Client: Which surface does this minibinder cover on its target, a DUF2750 domain-containing protein from Bacteroidota?

Consultant: It covers an exposed strand, the hydrophobic side chains around it, and a neighbouring helix rich in charged residues. The structures are models, so every effect on binding is a prediction rather than a measurement.

Client: Here is the target: MITKEEVASVSQLDAFARYKYFIKRVADSETIYSLSKNNELALAEIDGMKLVSIWSAPEFAKECAVNEWTDYSVIKLSLDDFKEEVGILISENAYLINVFSIKDKTGFVVKWEELWRDIDDELDEYI

And here is the starting binder: MVYAFVDLDGGGDYFAIFDSEDAKEEALELFASEELQEYLDELAEELREETDDEEEIRYKIYQALRDALYESGLSIVGIFRAQ

Folding the sequences together gives this model.
């Protein structure tokens, strides 16, 4: 559980800075959060491209459960479940990944393969 | 959202996403700079001394590119390899 002060501080970073924070937190916790409704993950759209939205903590995801995602609930996924279950969805639909959006701002956009290389690199840096 | 397709010689092809035309214009100036190209070329040479894995080298170049854009203060929404 993160403090209100940390939520406010991290939410002021630009998209790539939030992405780097996300990678460090996820490698440490081995957990990813998303939003789900009726077993379907929240999708963002940028110019016709669809993206799966993910966060490093439930507080960040909950702040984004507004507008079209108002009825969505926070879902917690282990890294293993994320890789296996969401990986199938990505391979079937060629979705991009919207990492750590905040209210009124898009997250950092990456491909599935690049996301996992960054996560794996951080996991390898454990002392 | 605005886009650029970028071909960095020796570094690969990328799609970049920006939230303004100003951010895109600034980034394209950086991409065309000799300073960035020389930096990435030197990094590739150093990496080739340590590994023969060209995919690993290209990925490290991609990571260095993202960091260079961030250190330059550019507002980038996404950048990923076009392949």
């Amino acid at each position: 559980m993160i403090t209100k002060e940390e939520v406010a501080s991290v939410s002021q970073l630009d998209a790539f800075a939030r992405y780097k924070y996300f990678i460090k937190r996820v490698a440490d916790s081995e957990t990813i959060y998303s939003l789900s409704k009726n077993n379907e993950l929240a999708l963002a759209e940028i110019d016709g491209m669809k993206l799966v939205s993910i966060w490093s903590a439930p507080e960040f995801a909950k702040e984004c459960a507004v507008n079209e995602w108002t009825d969505y609930s926070v879902i917690k996924l282990s890294l293993d479940d994320f890789k296996e279950e969401v990986g199938i969805l990505i391979s079937e639909n060629a979705y991009l990944i919207n990492v750590f959006s905040i209210k009124d701002k898009t997250g950092f956009v990456v491909k599935w393969e690049e996301l996992w290389r960054d996560i794996d690199d951080e996991l390898d840096e454990y002392i | 959202m605005v886009y650029a397709f970028v071909d960095l010689d020796g570094g690969g092809d990328y799609f970049a996403i920006f939230d303004s035309e100003d951010a895109k214009e600034e980034a394209l100036e950086l991409f065309a700079s000799e300073e960035l190209q020389e930096y990435l070329d030197e990094l590739a040479e150093e990496l080739r001394e340590e590994t023969d894995d060209e995919e690993e080298i290209r990925y490290k170049i991609y990571q260095a590119l993202r960091d260079a854009l961030y250190e330059s203060g550019l507002s980038i929404v996404g950048i990923f390899r076009a392949q």

Each round makes replacements in the template, the best binder so far. What happens with Tyr3 to Lys and Arg66 to Leu?

Consultant: They are predicted to weaken binding greatly. In the template, Tyr3 on the first strand touches target Asp47 and Met49, while Arg66 on the third helix lies against target Phe16 and Phe108 and forms a salt bridge with Asp118. Leucine cannot supply that charge, but the variant has no reliable pose, so the cause is uncertain.

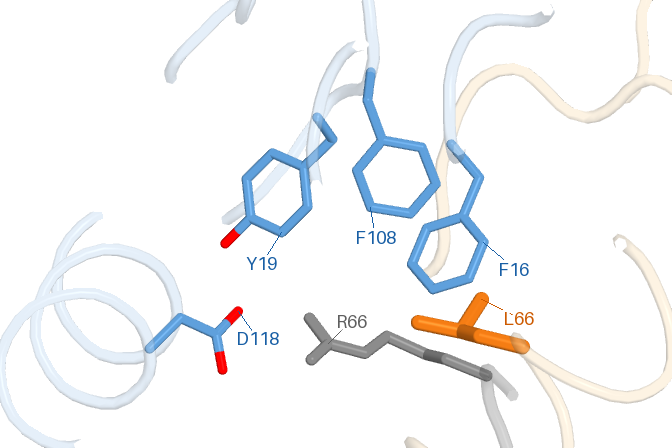
Arg66 to Leu near target Phe16, Phe108 and Asp118, with the old side chain gray, the new one orange and target residues blue. These views use one predicted model apiece and draw its polar contacts as dashes; only those that persist from model to model count as bonds in the text.

Client: What about Arg66 to Ala with Gln83 to Asn?

Consultant: The predicted effect is strongly negative, and the binder's placement is uncertain. Terminal Gln83 only grazes target Lys111, so I suspect alanine, which lacks both arginine's reach and its charge.

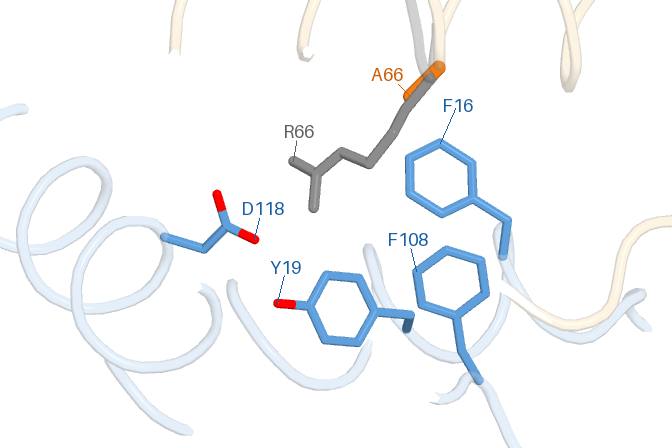
Arg66 to Ala, overlaid on the template's pose, near target Phe16, Phe108 and Asp118.

Client: And Gln63 to Asn with Tyr70 to Phe, both in the third helix?

Consultant: Predicted binding is essentially unchanged. The shorter Asn63 loses hydrogen bonds to target Asp118 and Asp121, though binder Tyr59 gains one to Asp121, perhaps compensating. Phe70 leaves target Asp14 but still rests on Phe16 and Ala17. The template stays.

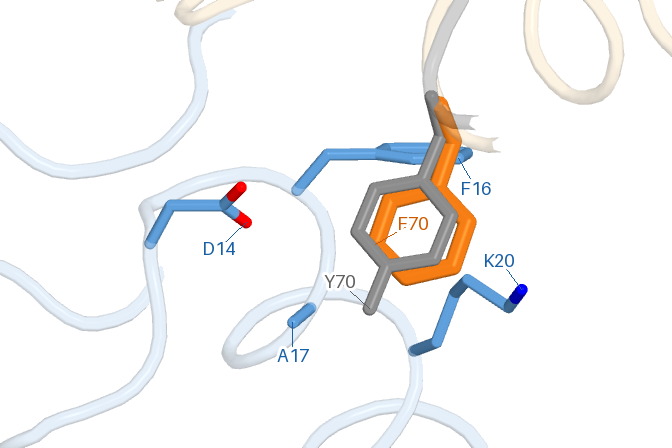
Tyr70 to Phe beside target Asp14, Phe16 and Ala17.

Client: Suppose we take Gln63 to Arg and Phe80 to His?

Consultant: The modelled interaction stays about level, so neither is kept. Arg63 forms a salt bridge with target Asp121, while binder Lys60 loses its own. On the third strand, His80 keeps phenylalanine's contacts with target Leu96, Val110 and Lys111, but not Val109. A gain and a loss might be cancelling.

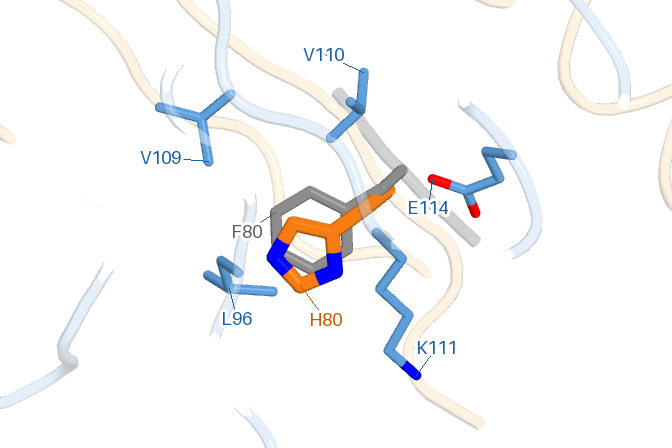
Phe80 to His among target Leu96, Val109, Val110 and Lys111.

Client: How do Arg66 to Trp and Ile76 to Trp fare?

Consultant: The binder is far less likely to bind, by the model, and finds no dependable pose. Ile76, in a loop, brushes target Phe16 and Phe108, which Arg66 also touches. Two bulky rings may crowd that patch, and neither offers a charge to target Asp118.

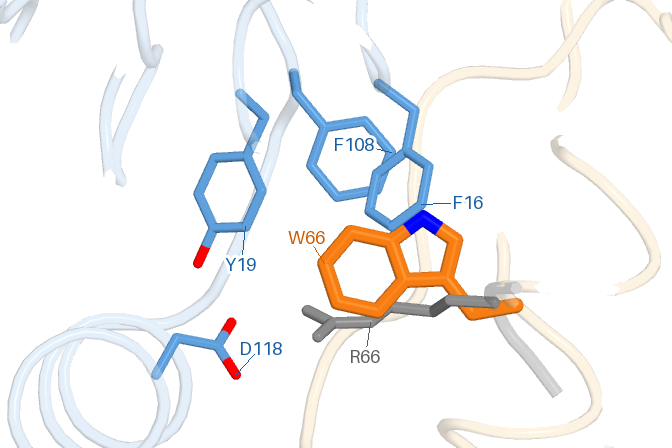
Arg66 to Trp, superimposed on the template's pose, by target Phe16, Phe108 and Asp118.

Client: What does Tyr3 to Glu with Ala82 to Asn do?

Consultant: It makes little predicted difference. Glu3 gives up tyrosine's contacts with target Asp47 and Met49, and Asn82 skims target Lys111 as alanine does. The template is unchanged, and apparently does not depend on the ring at position 3.

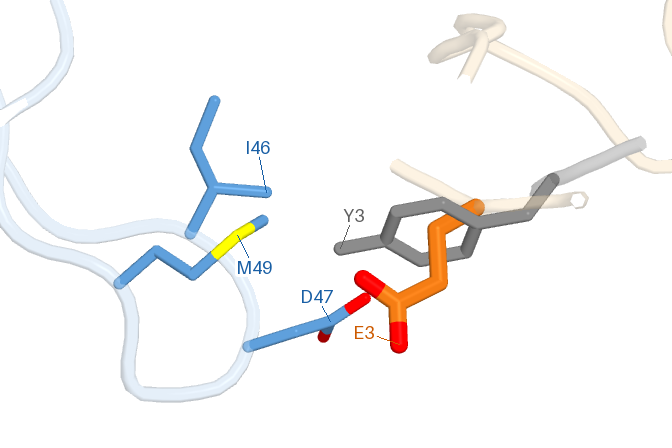
Tyr3 to Glu near target Ile46, Asp47 and Met49.

Client: What about Ile76 to Leu and Arg81 to Pro?

Consultant: This pair is predicted to improve binding. Leu76 settles against target Phe108, which isoleucine only brushes. Pro81 keeps the backbone hydrogen bond to target Lys111 and trades the polar bonds with Glu114 for packing. Leucine's shape may fit better, and proline may stiffen the strand's end, but their shares cannot be separated. Both enter the template.

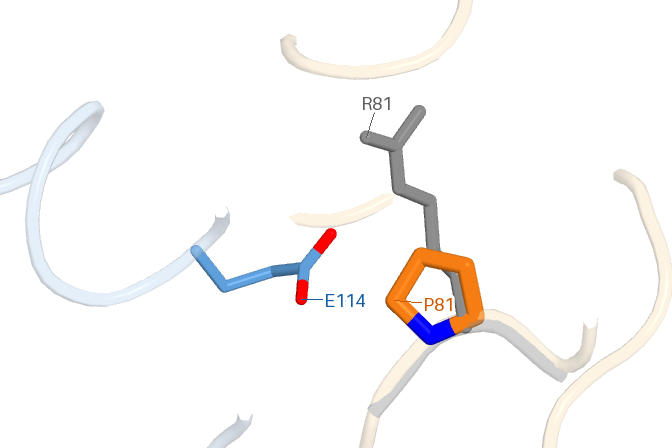
Arg81 to Pro beside target Glu114.

Client: And Tyr3 to Phe with Gln63 to Arg?

Consultant: The modelled interaction gets stronger, and both are carried forward. Phe3 loses the hydrogen bond to target Asp47 but adds Ile46 to its packing on Asp47 and Met49, a plausible fit for a nonpolar ring. Arg63 turns a hydrogen bond with target Asp121 into a salt bridge. Its earlier pairing is neutral, so I cannot credit it alone.

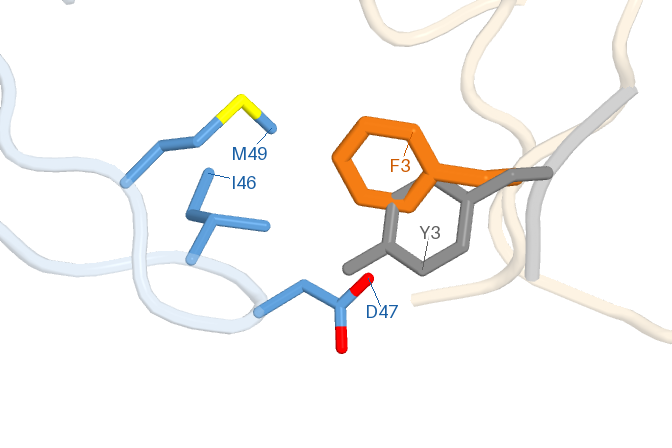
Tyr3 to Phe beside target Ile46, Asp47 and Met49.

Client: What comes of Tyr59 to Leu and Tyr62 to His?

Consultant: They are predicted to impair binding severely. Both face the target's charged helix. His62 still lies against Glu114 there, but Leu59 touches only Arg117, losing tyrosine's hydrogen bonds to Asp118 and Asp121. That loss is the likelier cause.

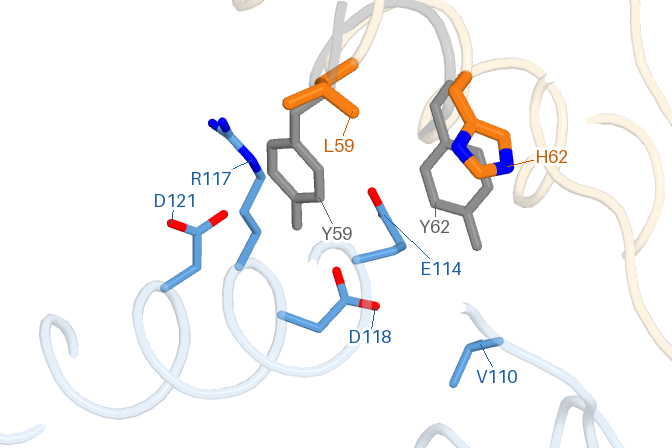
Tyr59 to Leu and Tyr62 to His facing target Glu114, Arg117, Asp118 and Asp121.

Client: And Tyr59 to Asp with Tyr70 to Phe?

Consultant: Predicted binding weakens sharply. Asp59 also touches only target Arg117, and brings negative charge toward the aspartates that tyrosine bonds with. Phe70 loses a hydrogen bond to target Asp14 while gaining contact with Ala17 and Lys20. Since Phe70 is tolerated on an earlier template, suspicion falls on position 59.

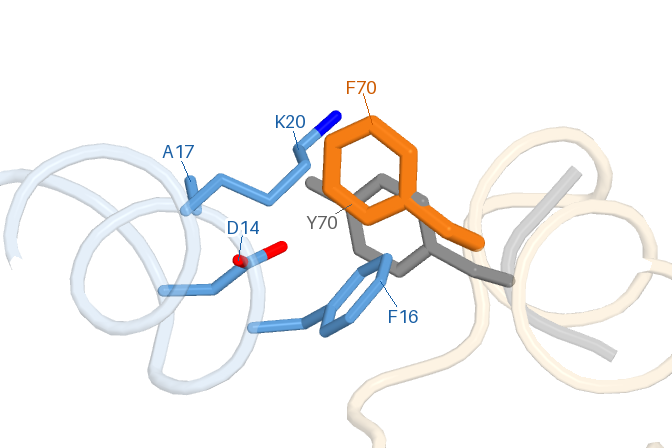
Tyr70 to Phe near target Asp14, Phe16, Ala17 and Lys20.

Client: How about Val77 to Asn and Pro81 to Glu?

Consultant: The predicted effect is negative. Asn77 preserves the backbone pairing of the binder's third strand with target Val109. Glu81 makes backbone hydrogen bonds to target Lys111 and Glu114, but puts its charge beside that glutamate. Repulsion may contribute, as may asparagine's poorer fit in strands.

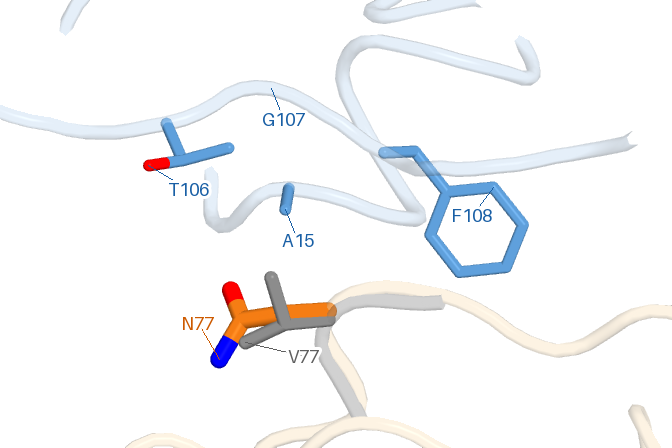
Val77 to Asn near target Thr106, Gly107 and Phe108.

Client: What if the round is Arg66 to Ile and Val77 to Ala?

Consultant: The modelled interaction gets much weaker. Ala77 retains the backbone bond to target Val109. Ile66 touches target Phe16 but loses Phe108 and the Asp118 salt bridge, suggesting that hydrophobicity alone cannot stand in for arginine.

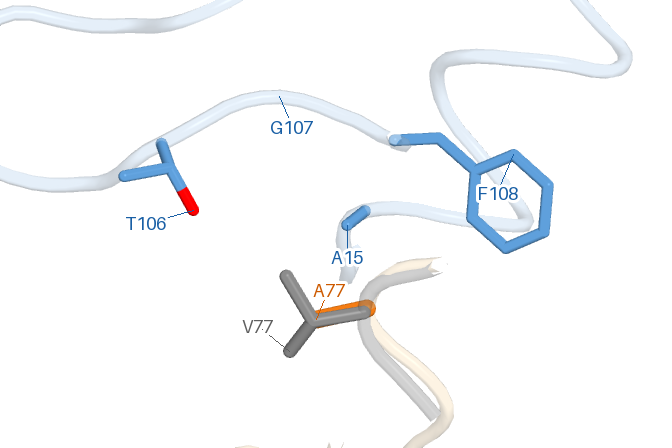
Val77 to Ala near target Thr106, Gly107 and Phe108.

Client: And Tyr62 to Gln with Leu76 to Arg?

Consultant: By the model, binding becomes much less likely, with no trustworthy pose. Gln62 removes the ring that rests on target Glu114, and Arg76 puts a charge where leucine meets target Phe108. Either could be responsible.

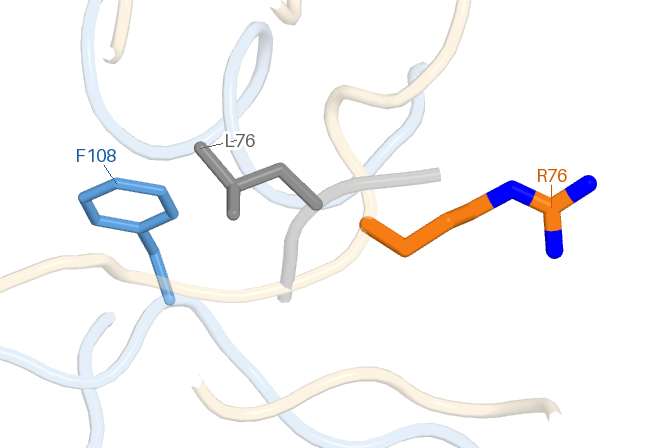
Leu76 to Arg beside target Phe108.

Client: What about Glu55 to Asp and Arg66 to Asn?

Consultant: They are predicted to weaken binding markedly. Asp55, in the third helix, swaps glutamate's salt bridge with target Arg117 for a backbone hydrogen bond. Asn66 touches target Phe16 and bonds to Lys20, but loses Phe108 and Asp118. Binder Arg63 picks up Asp118, which apparently does not make up for the shorter side chains.

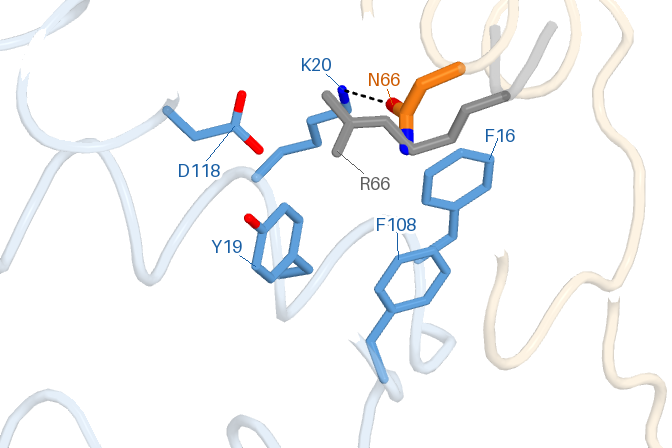
Arg66 to Asn among target Phe16, Lys20, Phe108 and Asp118.

Client: And Arg66 to Val with Asp67 to Ile?

Consultant: The predicted effect is heavily negative. Asp67 hardly reaches target Phe16, and Ile67 makes no lasting contact. Val66, like isoleucine there, keeps only Phe16, again pointing to the loss of arginine's length and charge.

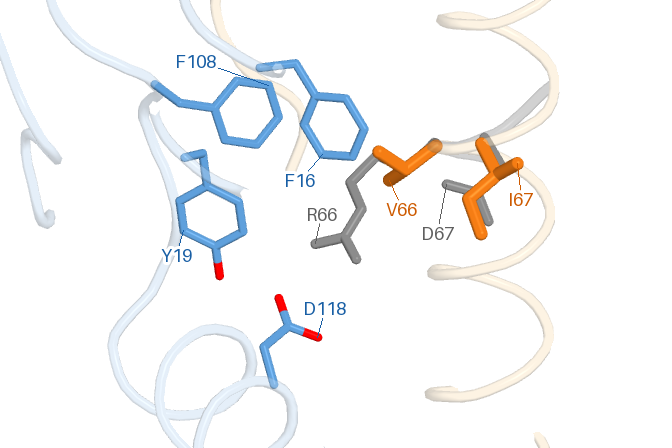
Arg66 to Val and Asp67 to Ile near target Phe16, Phe108 and Asp118.

Client: How do Glu55 to Ile and Ile79 to Lys turn out?

Consultant: They are predicted to impair binding greatly, and no convincing pose emerges. Ile55 cannot form the salt bridge with target Arg117. Ile79 bonds to target Val109 through its backbone, so lysine might act indirectly by unsettling the binder's strand.

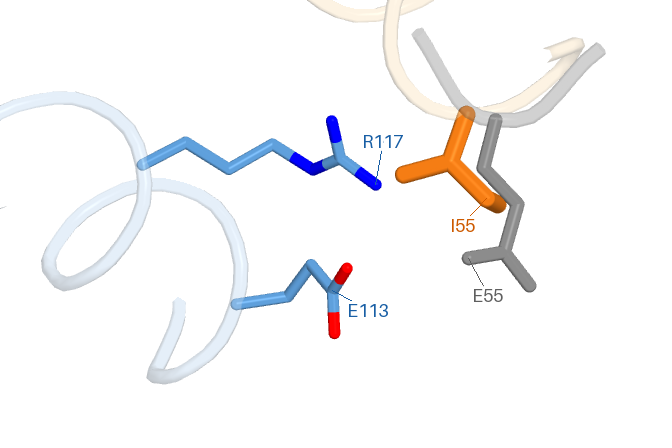
Glu55 to Ile, placed on the template's pose, near target Glu113 and Arg117.

Client: And Leu76 to Val with Phe80 to Glu?

Consultant: The modelled interaction weakens drastically, leaving the pose uncertain. Valine may be too short for target Phe108. Glu80 puts a charge where phenylalanine nestles among target Met49, Leu96, Val109 and Val110, which is probably costly.

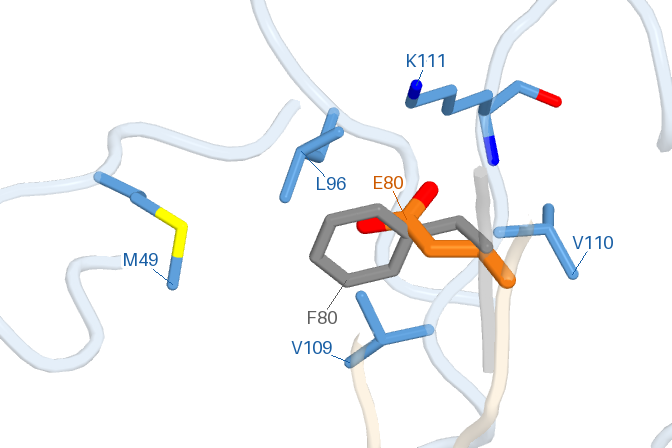
Phe80 to Glu among target Met49, Leu96, Val109, Val110 and Lys111.

Client: What about Lys24 to Ala and Leu69 to Val?

Consultant: They are predicted to strengthen binding, and both join the template. These positions, in the first and third helices, have no steady contact with the target before or after, so contacts do not explain the gain.

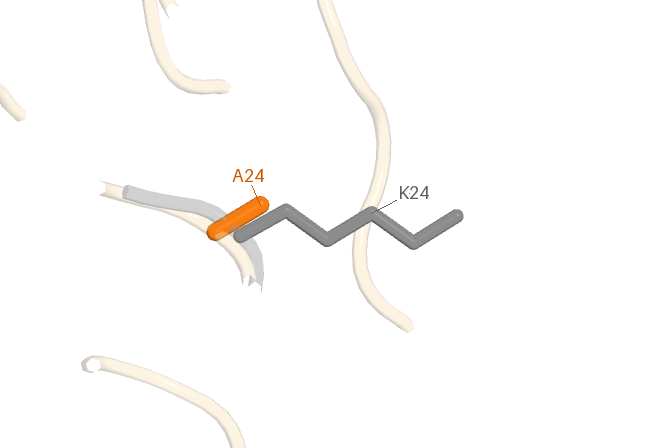
Lys24 to Ala, with no target residue near enough to show.

Client: And Gly10 to Glu with Asp41 to Ala?

Consultant: Predicted binding holds about steady. Neither the loop position nor the one in the second helix engages the target, before or after, and the template stays.

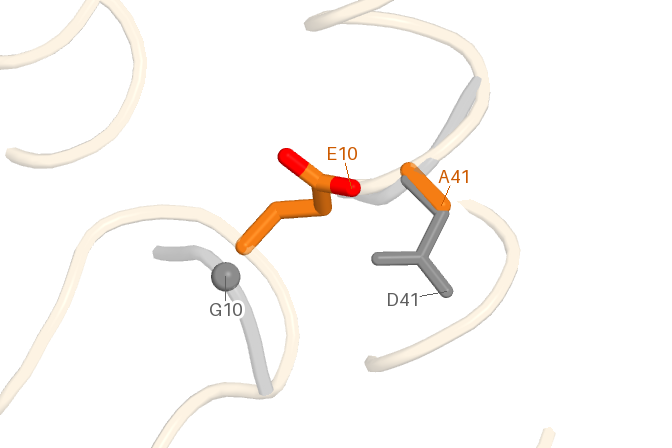
Gly10 to Glu and Asp41 to Ala, with no target residue close enough to draw.

Client: Which design comes out best overall?

Consultant: The one combining Tyr3 to Phe, Lys24 to Ala, Gln63 to Arg, Leu69 to Val, Ile76 to Leu and Arg81 to Pro. It is predicted to bind far better than the start, with a confidently modelled interface.

Its sequence is: MVFAFVDLDGGGDYFAIFDSEDAAEEALELFASEELQEYLDELAEELREETDDEEEIRYKIYRALRDAVYESGLSLVGIFPAQ

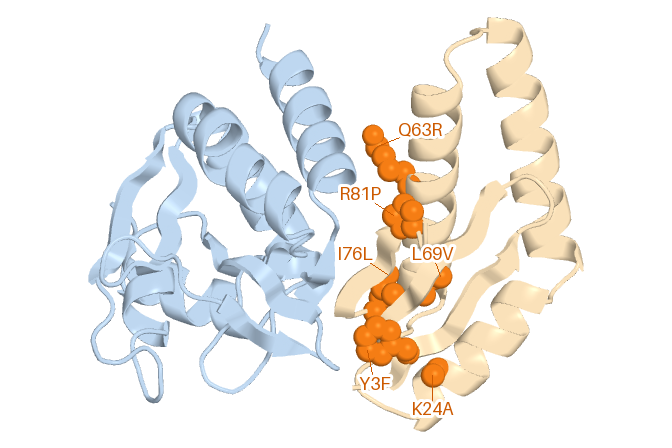
The whole final complex, with the target pale blue, the binder pale orange and side chains that differ from the start as orange spheres.

Client: So what does this target want from a binder?

Consultant: The predictions favor arginine at binder position 66, spanning target Phe16 and Phe108 and pairing with Asp118. Every round replacing it fares far worse, though always alongside another replacement. Facing the target's charged helix, they favor Tyr59 bonding to Asp118 and Asp121, Arg63 pairing with Asp121, Glu55 with Arg117, and Tyr62 resting on Glu114.

Along the target's strand, they favor backbone pairing from binder positions 77 and 79 to Val109, flanked by Leu76 on target Phe108, a ring at 80 against target Leu96, and Pro81 beside target Glu114. Phe3 suits the target's Ile46 and Met49, although positions 3, 63 and 70 show some tolerance. The predictions argue against shortening the side chains at 59 and 66, placing acids at 59 or 81 near the target's own, and putting charges into the hydrophobic contacts at 76 and 80.